Researcher: The target is a helix-turn-helix domain protein from Alphaproteobacteria: MPKNARLTGIKALRCYRVEEAAEVSGVSPRTIRNWIADGLPVLDGERPMLIRGDDLQDYIKGTRASRKVSVALGEFYCLACRKARKPAGGFADCTIKDGRAMLTALCEVCEIVVHKPVSVGRIREIARLLDLTTTPHPLPDAPARKEA

The starting design is a 94-residue minibinder: QDSHFSPAINVMARYLLRRILELLERGALSPLVREVLELGRRLWGSSSPVRAFRRVYRIVRENPEVDPAVTRELRRLRRRRPWRRFFREAFRGQ

Predicted starting complex, target first:
Amino acid sequence: MPKNARLTGIKALRCYRVEEAAEVSGVSPRTIRNWIADGLPVLDGERPMLIRGDDLQDYIKGTRASRKVSVALGEFYCLACRKARKPAGGFADCTIKDGRAMLTALCEVCEIVVHKPVSVGRIREIARLLDLTTTPHPLPDAPARKEA
Amino acid sequence: QDSHFSPAINVMARYLLRRILELLERGALSPLVREVLELGRRLWGSSSPVRAFRRVYRIVRENPEVDPAVTRELRRLRRRRPWRRFFREAFRGQ
């Protein structure tokens, strides 16, 4: 997460394309795409992909706050609760891209979607704590917990 | 041919399916509820959580009087923005 993301120029009521969001927050478009993968909301069904200014502000504020909160290996920072939270049902999805892993879950308290980047080398350890699945890769016999 | 669902949609489907089954288990165990619980157990761990959820959801939606707690929970969730998006995505093209 870039430490230099700016809040000052972001207009809460404006919608931004990825490139515009990058420019106004002082980060690269790749960083914005990483944030979307990491939980930054986007408007449903829009082409091009649009980001609300208030959601961008809240995301940056939340990542700043999350740096100060200790999050256990099987936990996620919840932006709404502003605390480390367990995933609802003990479920998480794991997506691996470019040697990095992203976990996706729901906050067990407020039920919002939460995300956490993890190192690929930690996935086996995390799988002992959480019921992990992979998406969108349709691997036929991907290990899901049986009879769960 | 439907495309893959996002990680967020998949975890929401798994959570909601589990929530429905838990509520059904706590309520009256009519023959229909028993059938839904059996179906949910067979589909648990499916490679497509959204499809599993849709099968159970259709039965529950078509029979809302069978379990008022499930109906109430579905109404609660559908009023919230992330869950409204979930229902649009999970049933796109259906």

How does it sit?

Modeller: All structures and binding effects here are computed, not measured. The binder's first helix lies across the target's strands, with V11 against target A92, D93, T104 and A105, and R14 and Y15 reaching target D131 and E111, respectively. From later helices, binder R76 pairs with target E111, and R85 and R88 with target D44. Each design builds on the best so far, the parent.

Researcher: Is binding lost with R76Q/W83Y?

Modeller: No, it's predicted to be preserved, and the parent stays. Q76 gives up the salt bridge to target E111. Position 83 moves from target L106 to E111, where the tyrosine forms a hydrogen bond, so the substitutions may offset each other.

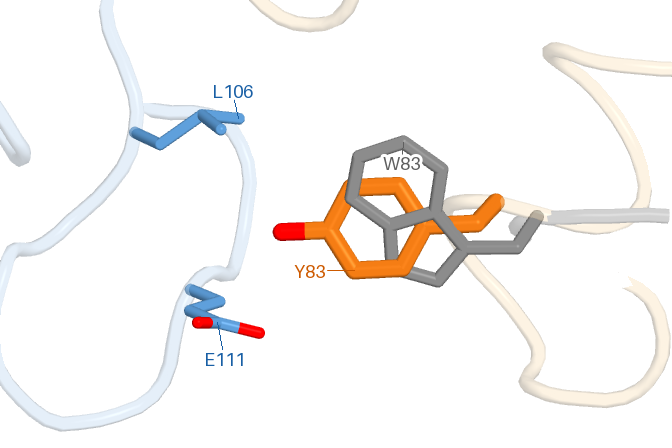
W83Y near target L106 and E111, with the old binder laid onto the new pose, the old side chain gray, the new orange and target residues blue. The close-ups each come from a single predicted structure, whose polar contacts are dashed; the text goes by what most predictions agree on, which may be fewer bonds.

Researcher: Quick check on F5M/V11T: gain, loss, or wash?

Modeller: A predicted wash, so neither is kept. Loop residue 5 contributes little either way. T11 loses contact with target A92 and A105 but hydrogen-bonds to D93, which may compensate. Threonine also keeps valine's branched shape.

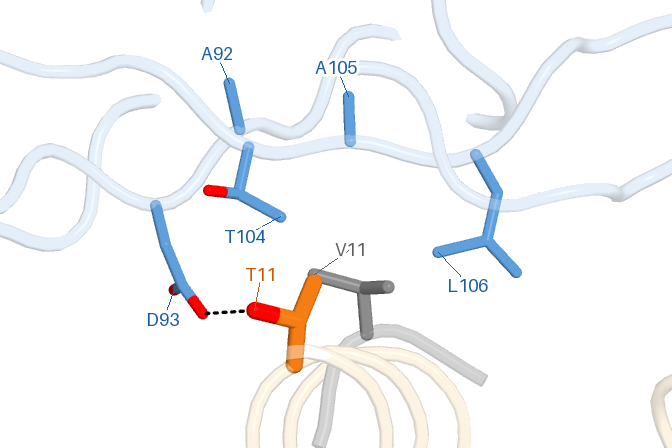
V11T with target A92, D93, T104, A105 and L106.

Researcher: I only want improvements. Does M12Q/L16M qualify?

Modeller: It does: predicted binding rises, making this the parent. In the first helix, position 12 switches from target L106 to V113, while binder V11 picks up L106. Residue 16 has no steady target contact before or after. The repacking may help, but neither substitution is isolated.

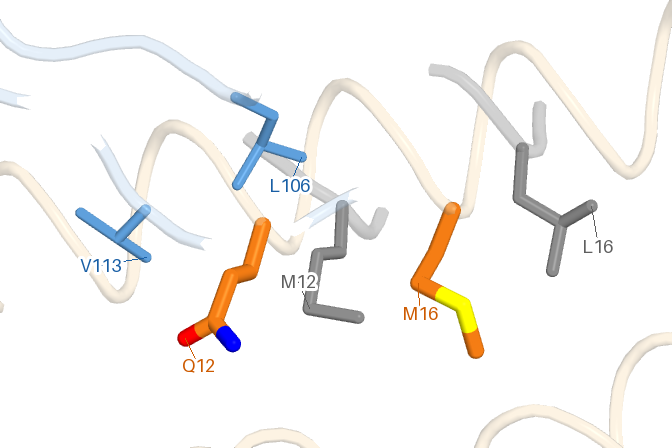
M12Q/L16M with target L106 and V113.

Researcher: What happens with N10A/L74I?

Modeller: Predicted binding goes down, and we keep the parent. Alanine cannot make N10's hydrogen bond to target T135, and the shifted pose separates binder V11 from target L106. Position 74, in the fourth helix, has no steady target contact but could affect the binder's own packing.

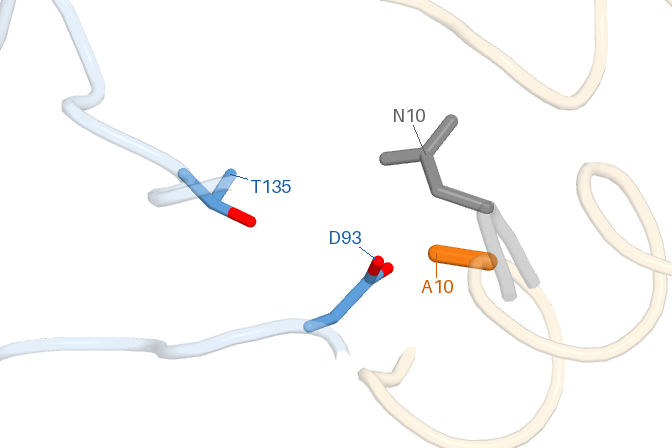
N10A with target D93 and T135.

Researcher: Is binding lost with E22D?

Modeller: Yes, it's predicted to decline, so E22 stays. Neither side chain holds on to the target, so direct contacts don't explain it. Aspartate is less comfortable in helices, which might underlie the shift that costs binder N10 its bond to target T135.

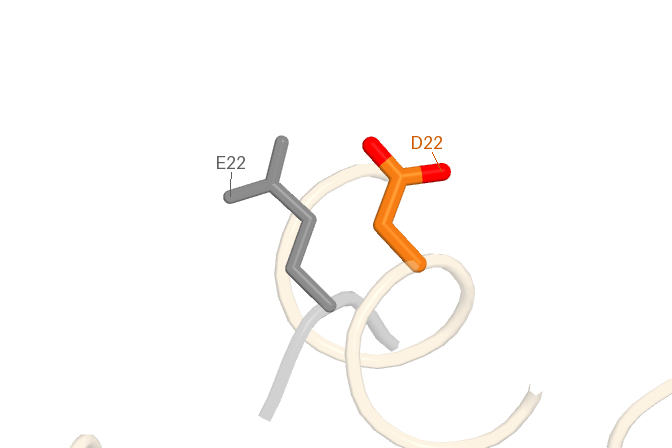
E22D, with no target residue close enough to draw.

Researcher: And A8S/W83F: gain, loss, or wash?

Modeller: A predicted gain, and our new parent. S8 rests on target V113 as alanine did. The smaller ring of F83 keeps target L106 and adds E111. As the pose moves, binder R14 pairs with target D93 and binder R18 with target D131, while N10 releases target T135. The credit can't be divided between the substitutions.

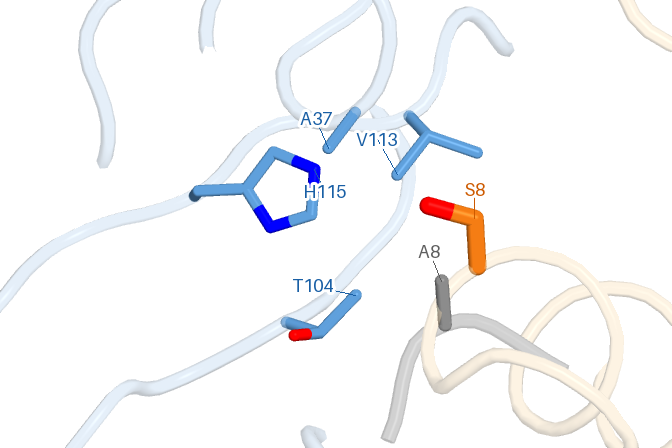
A8S with target A37, T104, V113 and H115.

Researcher: Does N10A alone qualify as an improvement now?

Modeller: It doesn't: predicted binding is flat, and the parent stands. N10 has already lost its hydrogen bond and only grazes target D93, as alanine does. There seems little left to remove.

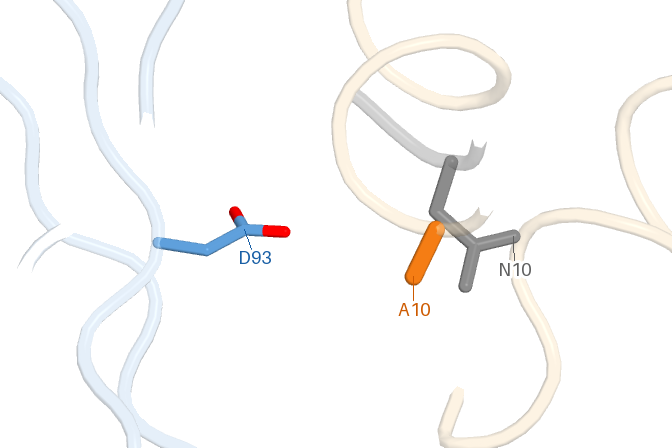
N10A beside target D93.

Researcher: What happens with Y15E?

Modeller: Binding likely goes down, so tyrosine stays. Its ring lies against target A88, F91, L106 and E111, with a hydrogen bond to E111. Glutamate retains only A88 and L106. It plausibly covers this patch poorly, and it brings negative charge near an acidic residue.

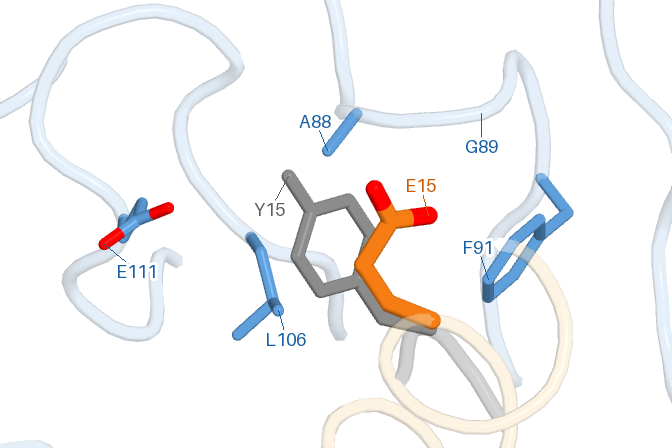
Y15E with target A88, G89, F91, L106 and E111.

Researcher: Is binding lost with Q12M/R76Y?

Modeller: Yes, the predicted drop is large, and neither is kept. Q12 touches target L106 and V113 in this parent, whereas methionine reaches only V113. Y76 loses the salt bridge to target E111 with nothing in return. Both could contribute.

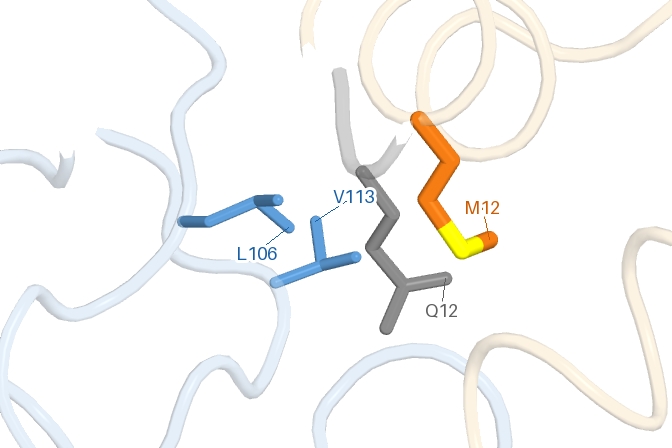
Q12M with target L106 and V113.

Researcher: Gain, loss, or wash for R14F/R84L?

Modeller: A large predicted loss, so the parent remains. R14 lies against target F91, hydrogen-bonds to T133 and pairs with D93, while R84 only brushes target D44. Losing R14's polar interactions is the likelier cause, but the variant has no reliable pose to inspect.

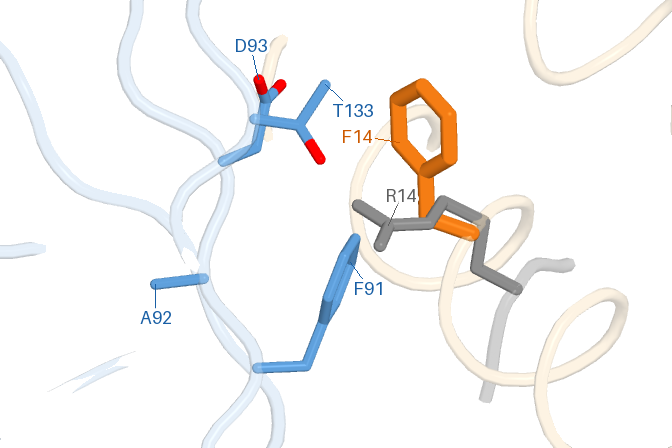
R14F with target F91, A92, D93 and T133.

Researcher: Does R76K make the cut?

Modeller: No, predicted binding falls, and arginine stays. Lysine keeps the charge but loses the salt bridge to target E111. Arginine's longer reach and broader charged tip probably matter here.

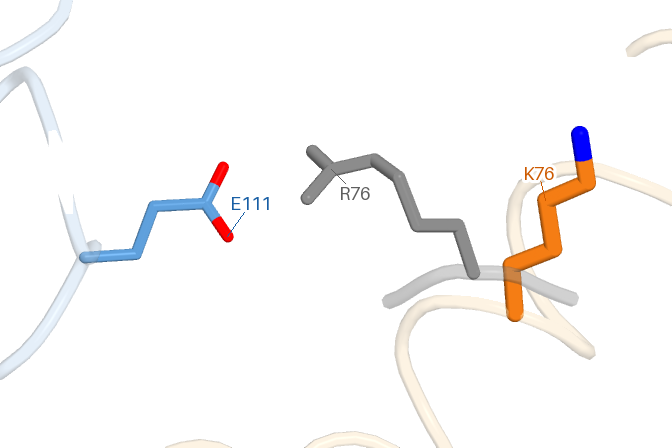
R76K with target E111.

Researcher: What happens with R18Y?

Modeller: Binding likely goes up, and this becomes the parent. R18 touches target F91, bonds to the G89 backbone and pairs with D131. Tyrosine trades those polar interactions for packing on G89 and F91, where glycine's missing side chain may leave room for a flat ring. Binder W44 now hydrogen-bonds to target D131, and V11 reaches target V113.

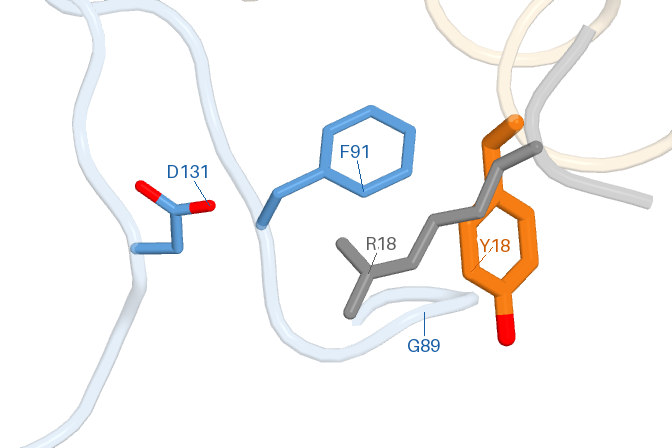
R18Y with target G89, F91 and D131.

Researcher: Is binding lost with V11N/R84N?

Modeller: Yes, predicted binding falls sharply, so both are dropped. N11 bonds to the backbone of target T104 but loses D93, L106 and V113, suggesting a poor fit for an amide. N84 also forfeits the salt bridge that R84 makes with target D44 in this parent.

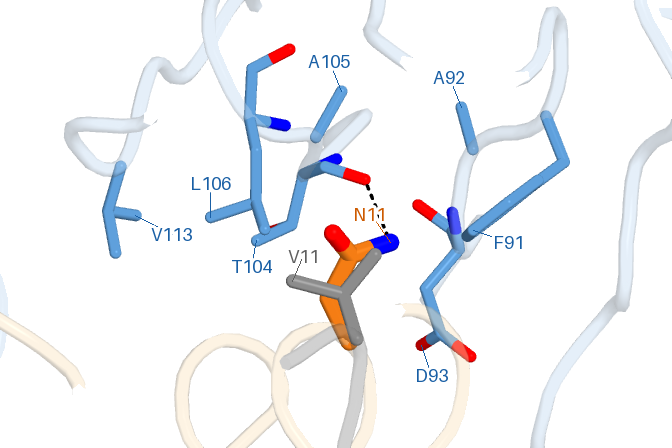
V11N with target F91, A92, D93, T104, A105, L106 and V113.

Researcher: Q12N/Y18N: gain, loss, or wash?

Modeller: A large predicted loss, leaving the parent in place. The shorter N12 moves from target V113 to L106. N18 keeps target F91 and bonds to R145 but leaves G89. Binder V11 also loses target T104 and V113, so the first helix seems less well seated.

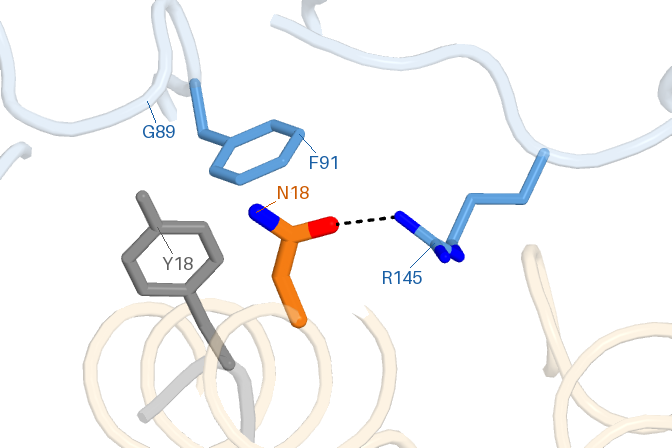
Y18N with target G89, F91 and R145.

Researcher: Does S6L/R85H qualify?

Modeller: No, predicted binding drops steeply, and neither is carried forward. Loop residue 6 goes from no steady contact to skimming target T104 and V113. Position 85 loses its contact with target A37. The pose shifts, but these modest changes don't explain so large a drop.

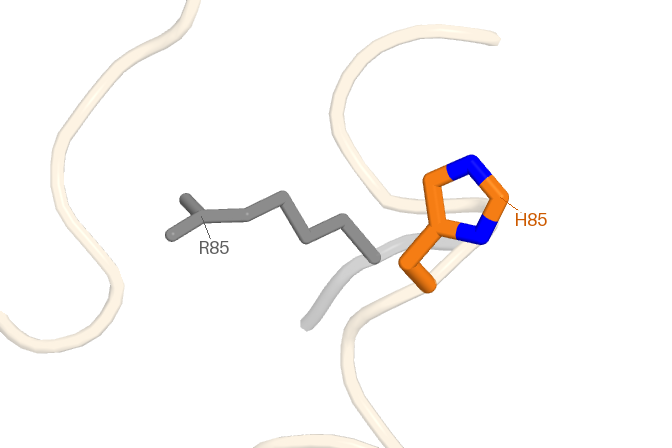
R85H, with the old binder laid onto the new pose and no target residue close enough to draw.

Researcher: What happens with V11A/R76N?

Modeller: Binding likely goes far down, so the parent holds. Alanine keeps only target T104 from valine's broad footprint. N76 loses the salt bridge to target E111, and binder R80 lets go of the target's C110 backbone. Either substitution could account for much of the loss.

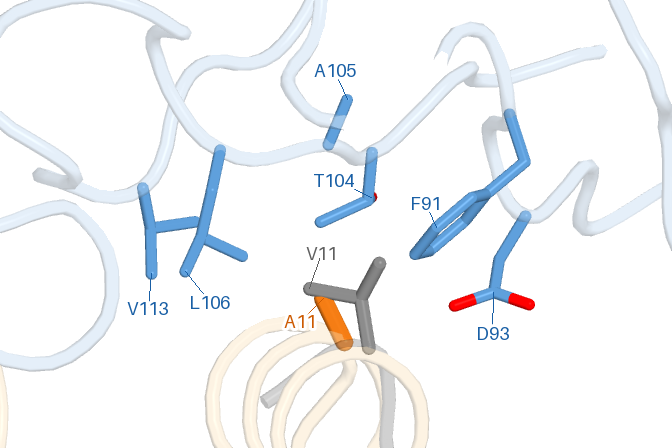
V11A with target F91, D93, T104, A105, L106 and V113.

Researcher: Which design is best overall?

Modeller: The one carrying A8S/M12Q/L16M/R18Y/W83F: QDSHFSPSINVQARYMLYRILELLERGALSPLVREVLELGRRLWGSSSPVRAFRRVYRIVRENPEVDPAVTRELRRLRRRRPFRRFFREAFRGQ

Its predicted binding is far better than the starting design's, and its interface is modelled with confidence. Here binder S8 also hydrogen-bonds to target H115 and the A37 backbone.

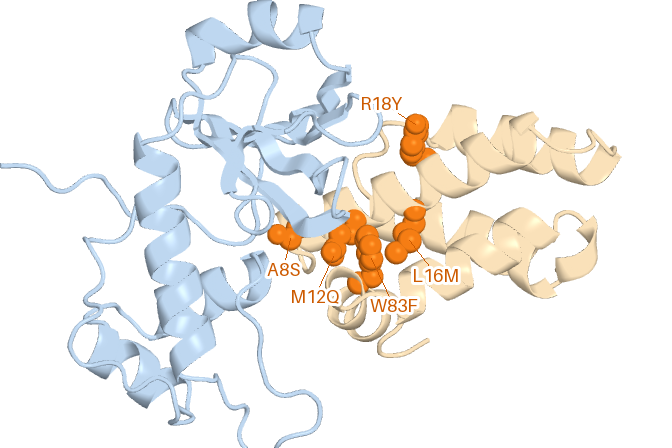
The final complex, target pale blue and binder pale orange, with side chains that differ from the start as orange spheres.

Researcher: So what does this target want from a binder?

Modeller: The predictions favor a helix packed closely across the target's strands. Binder position 11 suits a compact branched side chain against target T104, A105, L106 and V113. Tyrosines at binder 15 and 18 cover the patch around target F91. Binder S8, Q12 and F83 fit around target V113 and L106, though each arrived with a second substitution.

Around that core, the predictions favor arginines facing the target's acids: binder R14 at D93, R76 and R80 at E111, and R84 and R88 at D44. Only R76 has a single substitution supporting it. Charge isn't always preferred, as tyrosine outperforms arginine at 18.

They argue against glutamate at binder 15, lysine at 76 and aspartate at 22, even though 22 makes no steady target contact. From paired substitutions, and so less certainly, they also disfavor alanine or asparagine at 11, asparagine at 12 or 18, and phenylalanine at 14.